Scientist: The starting design is an 83-residue minibinder against the PHF5-like protein of Giardia intestinalis.

Target sequence: MNSLQVCRGYTGSFVGHVCSSCEGRCVSCEASERGAASCRVAQICRVCSQRPRRACVLCGLPGTTLAYYCERCVMLEKDRDGCPVRISE

Starting binder: GPYHPIIKKITLEELKKAKSITLVDKDGKTYTVVIDRKDYEKFYNENLDQFLAVAYDADGKKVGLANVVRDSPTTVSVVYNVQ

Predicted complex (target, then binder):
């Protein structure tokens, strides 16, 4: 059974996206945005920015909306852990 | 508490003409995002998804980078993560 890993590459300057089914989920903890504000737009590494345009950070389907970290993950500095894109091994 | 992003939607026509875009945060603080014409031309001509622009505060100090991101065939979002 394959599992997704998190890229963790050096974070670049370009923002990432999520697909419609992942909209509202934090790119770090994956929890749905339930009253928590979308706190920080997620940035992705250069390599991931060159994959199919707007591939969802969480699942790889075509992205439709901006990717975010939730407030709790920003307070825990998870937005500093490198590129959040999920990749297959 | 944690910061939140500023997101301003503008039309591609506004972006084409703009020397800069003003952003206002929830506290009323303003930022100026300067649009470099070479970066805009590359974005438009190469159909890029987004490009970077420098953000300045009200005192004219560079405070970071904003992203100009395609929203639709006719609009973009100017995105800045406030520190």
């Amino acid at each position: 059974m394959n599992s997704l890993q998190v890229c963790r590459g050096y974070t670049g300057s370009f923002v990432g996206h999520v697909c419609s089914s992942c909209e509202g989920r934090c790119v770090s903890c994956e929890a749905s945005e339930r009253g928590a504000a979308s706190c920080r737009v997620a940035q992705i590494c250069r390599v991931c920015s060159q994959r199919p345009r707007r591939a969802c950070v969480l699942c790889g389907l075509p992205g439709t909306t901006l990717a975010y970290y939730c407030e709790r993950c920003v307070m825990l500095e998870k937005d500093r852990d490198g590129c959040p894109v999920r990749i297959s091994e | 508490g944690p910061y939140h992003p500023i997101i301003k939607k503008i039309t591609l026509e506004e972006l084409k003409k703009a020397k800069s875009i003003t952003l206002v945060d929830k506290d009323g603080k303003t930022y100026t995002v300067v649009i470099d014409r070479k970066d805009y031309e590359k974005f438009y001509n190469e159909n890029l998804d987004q490009f970077l622009a420098v953000a300045y505060d009200a005192d004219g100090k560079k405070v970071g980078l904003a992203n100009v991101v395609r929203d639709s065939p006719t609009t973009v979002s100017v995105v800045y993560n406030v520190q």

How does it sit?

Colleague: Binder P2 and P5, in the N-terminal loop, rest on target C39, with P2 also reaching a target helix. Binder V79 and N81 meet target V41. Strands 4 and 5 of the binder cover the target loop S13 to V15, and binder D49 pairs with target R54. Every structure and binding outcome here is computed, and none is measured.

Scientist: What does the binder swap L48->A do?

Colleague: Predicted binding is essentially unchanged, so the starting design remains the running best. Leucine and alanine both only graze target R53 from this loop, which suggests the larger side chain adds little.

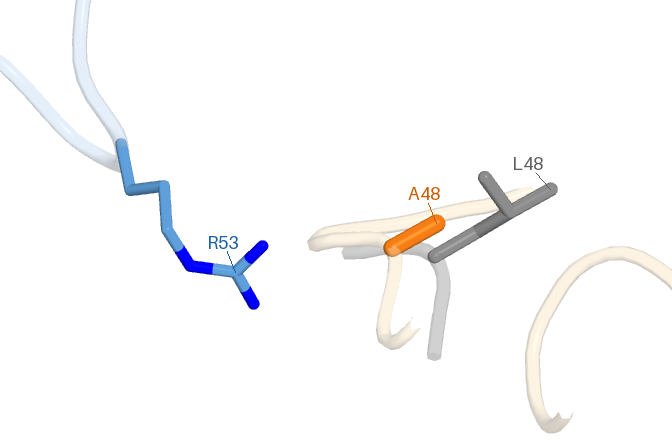
L48->A beside target R53, with the old side chain gray, the new one orange and target residues blue. Throughout, dashed lines are the polar contacts of just the one model drawn; the text counts only contacts that most of the models share.

Scientist: And P5->S, in the N-terminal loop?

Colleague: Predicted binding is stronger, and this variant becomes the running best. Proline simply rests against target C39 and V41. Serine keeps the V41 contact, hydrogen bonds to its backbone, and pairs backbone to backbone with C39. Unlike proline, serine has both a backbone NH and a hydroxyl, which probably suit this exposed target backbone. The gain comes even though binder N47 loses its hydrogen bond to target R53 and binder N81 stops packing on V41.

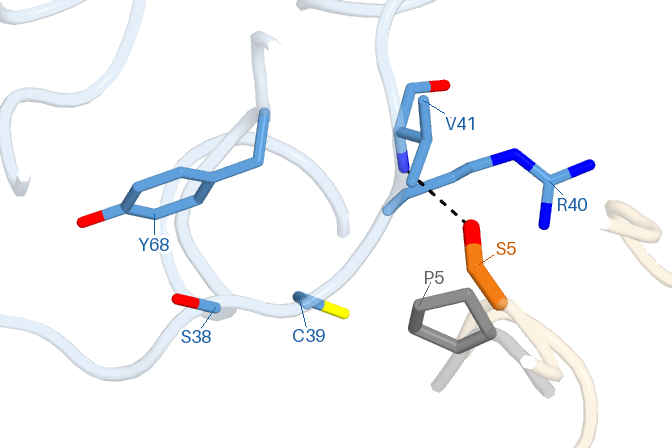
P5->S with target S38, C39, R40, V41 and Y68.

Scientist: What about the loop swap N47->D?

Colleague: It leaves predicted binding about level and is not kept. Asparagine now only skims target R53, whereas aspartate forms a salt bridge and a backbone hydrogen bond with it. An exposed charge pair may gain little over contact with water.

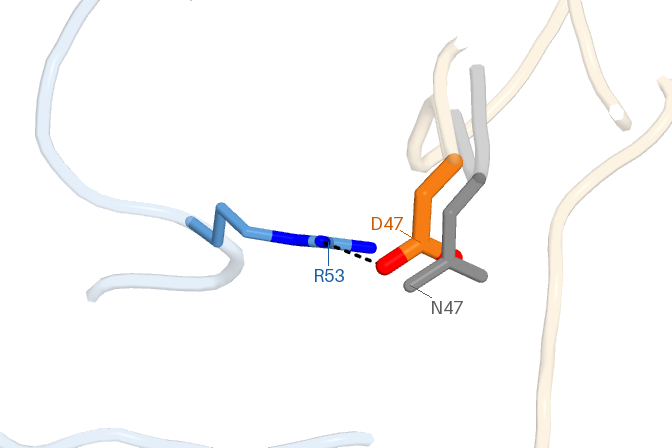
N47->D beside target R53.

Scientist: Suppose Y3->P comes with K17->G.

Colleague: Predicted binding holds steady, and neither carries forward. Binder Y3 lightly brushes target C39, R40 and V74, while proline settles against R40 and V74. Position 17, in the binder's first helix, has no lasting target contact with either residue.

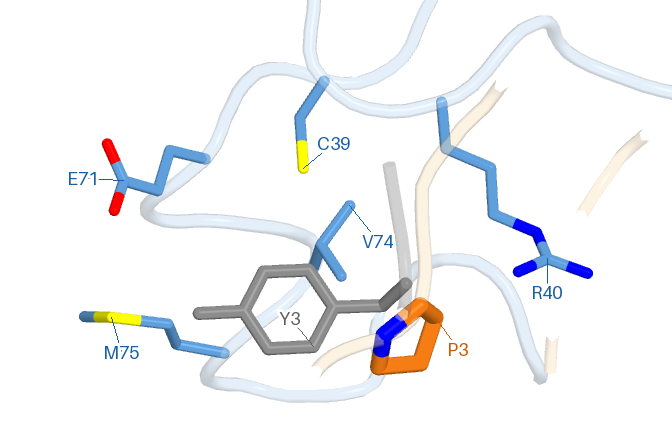
Y3->P with target C39, R40, E71, V74 and M75.

Scientist: How do D49->N and L52->R fare together?

Colleague: Predicted binding is about the same, so the running best stands. Asparagine still lies against target R53 and R54 but gives up aspartate's salt bridges. In strand 4, arginine keeps leucine's contact with target S13, loses F14 and sits near the like charge of target R46. Binder Q50 gains packing on target V15. Either these changes offset one another or none matters much.

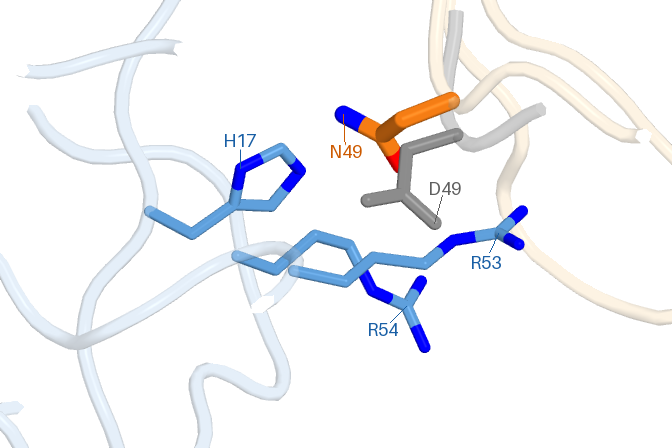
D49->N with target H17, R53 and R54.

Scientist: What happens with N67->Y, in strand 5?

Colleague: There is no real change in predicted binding, and the swap is dropped. Asparagine hydrogen bonds to the backbone of target S13 and touches V15. Tyrosine spreads over target G12 through V15 and Q43, hydrogen bonding to Q43 and the G12 backbone, while binder L52 loses target F14. A broader footprint here brings no evident benefit.

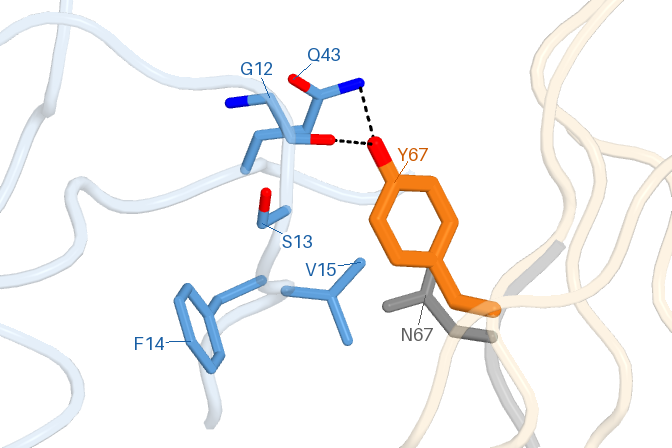
N67->Y with target G12, S13, F14, V15 and Q43.

Scientist: And N81->L, in the C-terminal loop?

Colleague: Predicted binding is much weaker, so asparagine stays. It packs against target R40 and hydrogen bonds to the V41 backbone. Leucine touches target R40 and Q43, but its hydrocarbon side chain cannot make that bond. Binder S5 also loses its backbone pairing with target C39, though binder V69 picks up target H17. The two binder ends may depend on each other along this stretch.

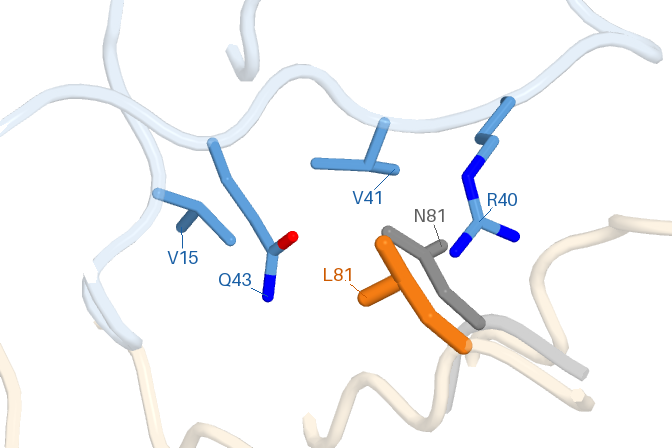
N81->L with target V15, R40, V41 and Q43.

Scientist: What comes of P2->R with L23->V?

Colleague: The pair leaves predicted binding roughly unchanged and is set aside. Binder P2 has no stable contact in the running best. Arginine makes a backbone hydrogen bond to target R40 and a salt bridge with target D79, but approaches the positive target R40 and R80, so attraction and repulsion may cancel. Binder Y3 gains target M75, and binder N47 bonds to target R53 again. Position 23, in strand 2, stays clear of the target.

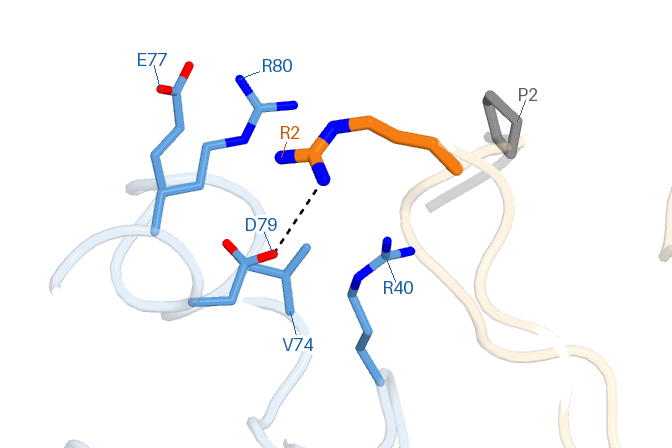
P2->R with target R40, V74, E77, D79 and R80.

Scientist: How about N81->D?

Colleague: Predicted binding is sharply reduced, and the running best is retained. Aspartate keeps the packing on target R40 and adds a salt bridge, but the hydrogen bond to the V41 backbone disappears. Binder V82 loses its backbone bond to R40, while binder G1 gains one to target R80. Aspartate is nearly asparagine's shape, so the amide's ability to donate a hydrogen bond is probably what is missed.

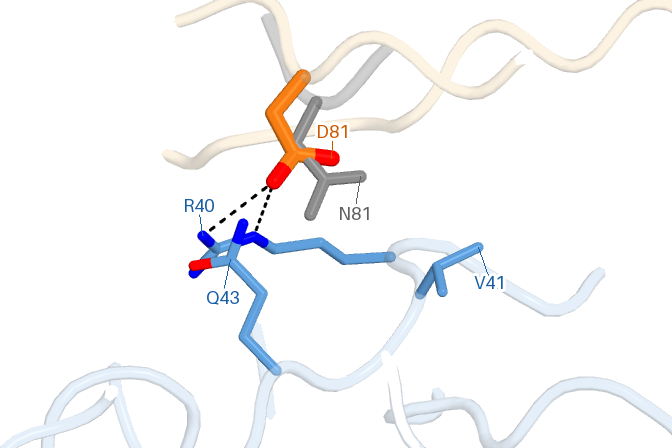
N81->D with target R40, V41 and Q43.

Scientist: And D71->E together with N81->Y?

Colleague: This variant has far weaker predicted binding and is discarded. Beforehand, binder D71 in strand 5 just grazes target T64, and N81 holds target R40 and V41. Afterward there is no reliable placement from which to read contacts. Losing the amide fits the other swaps at 81, but the two changes cannot be separated.

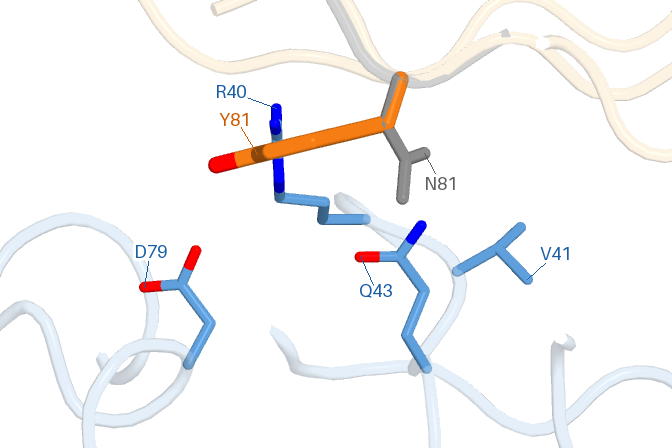
N81->Y, laid onto the earlier design's pose, with target R40, V41, Q43 and D79.

Scientist: What about L52->P with S77->E?

Colleague: Predicted binding is improved, and both enter the running best. Leucine lies against target S13 and F14, whereas proline only brushes S13. In strand 6, serine and glutamate alike scarcely reach target L66. Those local contacts don't explain the gain. Elsewhere, binder P2 and N47 gain backbone hydrogen bonds to target R40 and R53 respectively, so the binder may settle differently, but neither swap can take the credit alone.

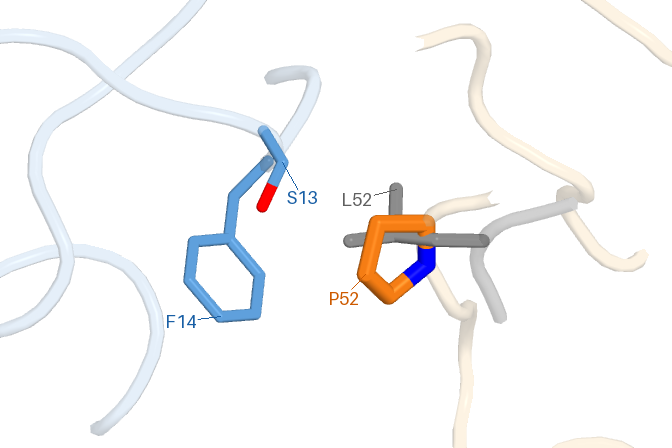
L52->P with target S13 and F14.

Scientist: Take Y3->V and S5->D together.

Colleague: Predicted binding is greatly reduced, and both are left behind. In the running best, binder Y3 makes a backbone hydrogen bond to target R40 and lies against V74 and M75. Valine merely skims target S38 to R40. Aspartate at 5 still bonds to the target V41 backbone and adds a salt bridge with R40, but loses serine's backbone pairing with C39. Binder P2 and H4 also let go of target R40 and C39. Binder N81 gains a hydrogen bond to target Q43, but the loosened N-terminal loop likely matters more.

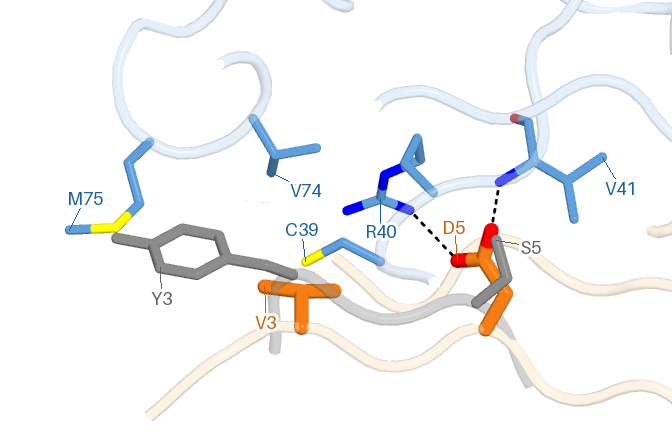
S5->D and Y3->V with target C39, R40, V41, V74 and M75.

Scientist: What do H4->Y and N81->M give?

Colleague: Much weaker predicted binding, so neither is adopted. Histidine packs against target C39, which tyrosine hardly reaches. Methionine touches target R40, V41 and Q43 without asparagine's hydrogen bond to V41. Binder Y3 gains packing on target R40 and a hydrogen bond to target R80, but both it and P2 lose their backbone bonds to R40, and binder N67 leaves target V15. This again fits a need for asparagine at 81, though the swap at 4 may contribute.

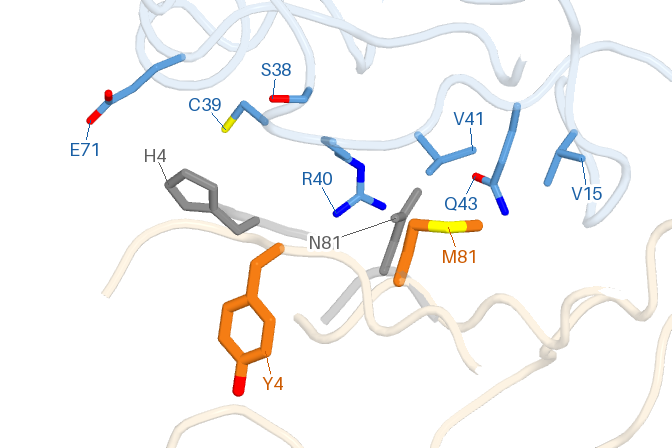
N81->M and H4->Y with target V15, S38, C39, R40, V41, Q43 and E71.

Scientist: And D71->S with Q83->T?

Colleague: Predicted binding drops steeply, leaving the running best in place. Binder D71 only grazes target R54 at this stage, and serine makes no lasting contact. At the binder's C-terminus, glutamine brushes target R40 and R80, and threonine just R40. Such faint contacts explain little. However, binder P2 and Y3 lose their backbone bonds to R40 and H4 leaves target C39, which suggests an indirect effect.

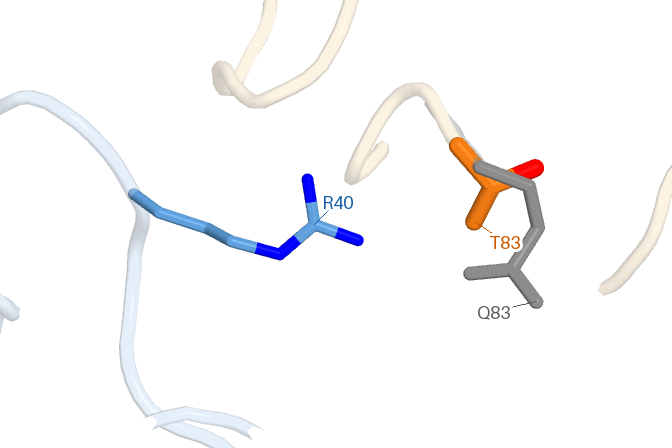
Q83->T beside target R40.

Scientist: How does N67->A fare with V82->I?

Colleague: Predicted binding is stronger, making this the running best. Alanine rests on target S13, giving up asparagine's hydrogen bond there and its contact with V15. Isoleucine keeps valine's backbone hydrogen bond to target R40, and binder D49 stops packing on target R53. The contacts offer no clear reason for the gain, and either swap could be responsible. With the tyrosine result, it does suggest that asparagine at 67 is dispensable.

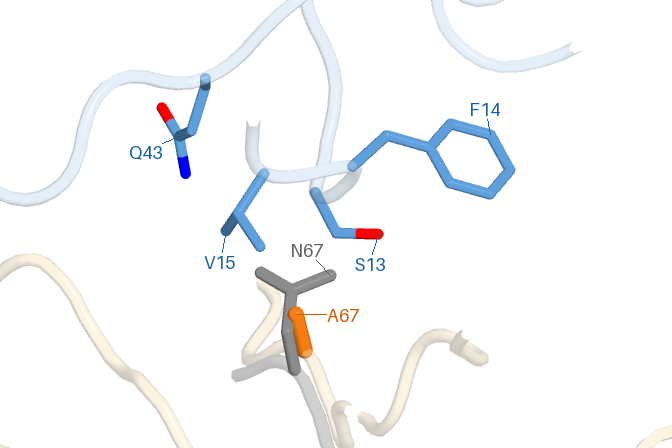
N67->A with target S13, F14, V15 and Q43.

Scientist: What about V79->P, in strand 6?

Colleague: Predicted binding is far weaker, so valine stays. It packs against target V41, a natural hydrophobic match, while the proline variant has no dependable predicted placement. Proline lacks a backbone NH and fits strands poorly, so it may distort the segment leading to binder N81.

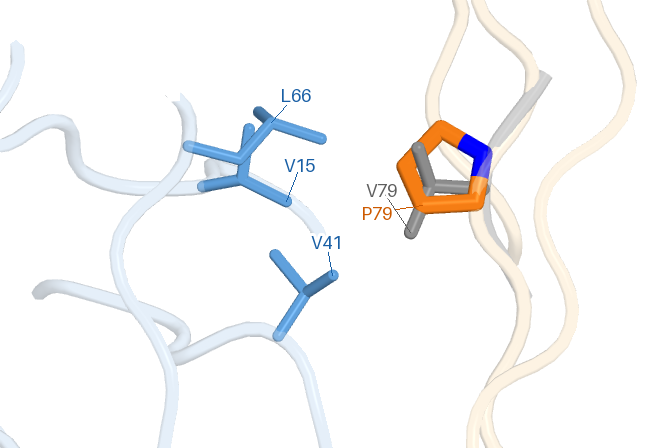
V79->P, laid onto the earlier design's pose, with target V15, V41 and L66.

Scientist: And D49->Y alongside V69->Q?

Colleague: They reduce predicted binding heavily and are not carried forward. Tyrosine lies against target R53, abandoning aspartate's packing and salt bridge with R54. In strand 5, glutamine keeps valine's contact with target V15 and adds a hydrogen bond to H17. The binder shifts, and its Y3 and S5 lose their backbone bonds to target R40 and C39. Since an earlier variant tolerates asparagine at 49, the missing salt bridge alone is an unlikely cause. Added bulk at either position may displace the binder.

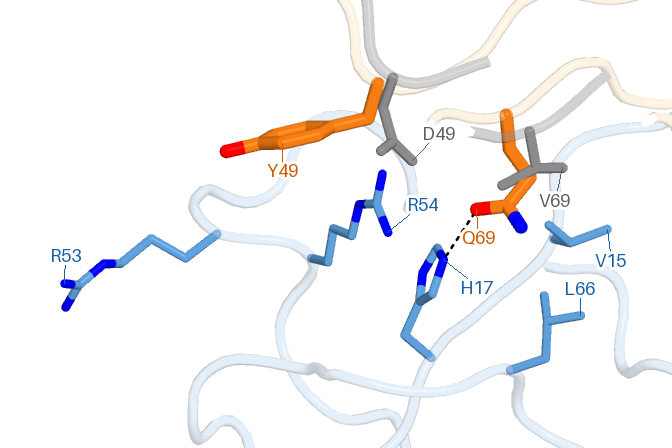
D49->Y and V69->Q with target V15, H17, R53, R54 and L66.

Scientist: What does L65->T do?

Colleague: Predicted binding is effectively unchanged, and leucine is retained. Both residues rest on target S13 from strand 5, so this contact seems to accept a smaller, more polar side chain.

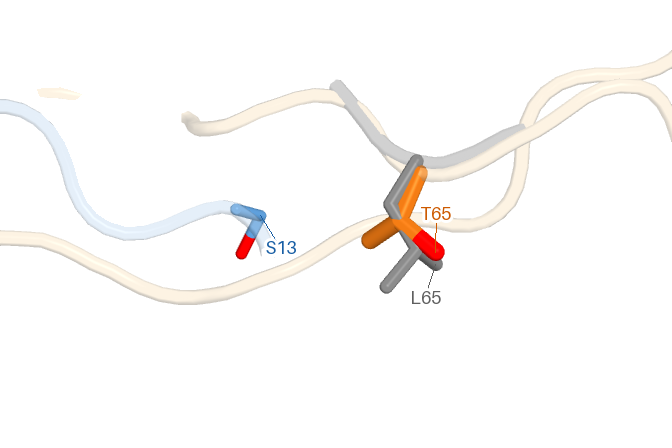
L65->T beside target S13.

Scientist: Which design is best overall?

Colleague: The one carrying P5->S, L52->P, S77->E, N67->A and V82->I. Its predicted binding is much stronger than the starting design's, and its interface is modelled with confidence.

Final binder: GPYHSIIKKITLEELKKAKSITLVDKDGKTYTVVIDRKDYEKFYNENLDQFPAVAYDADGKKVGLAAVVRDSPTTVEVVYNIQ

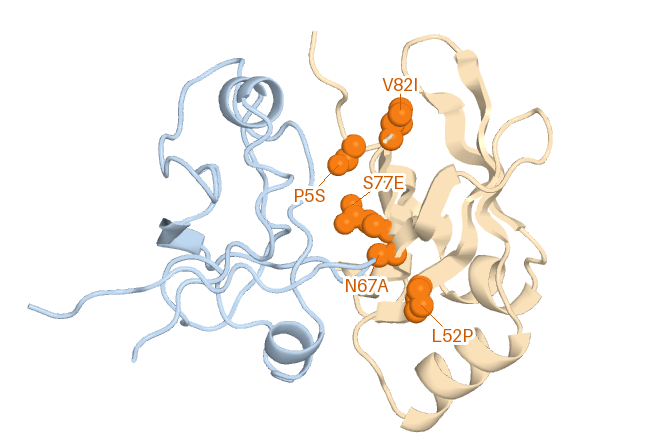
The whole final complex, with the target pale blue, the binder pale orange and side chains that differ from the start as orange spheres.

Scientist: So what does this target want from a binder?

Colleague: The predictions favor hydrogen bonding along target C39, R40 and V41 from both ends of the binder. That means a small polar serine at binder position 5 and asparagine's amide at 81, supported by backbone bonds from 3 and 82, H4 against C39, and a hydrophobic valine at 79 against V41.

Across target S13 to V15, the favored design places binder Q50, A67 and V69, with some freedom at 52, 65 and 67. Binder D49 and the backbone of R70 hold target R54.

The predictions argue against replacing binder N81, putting proline at 79, or enlarging 49 and 69 together. They also discourage trading hydrogen bonds along target C39 to V41 for extra packing or a salt bridge to R40.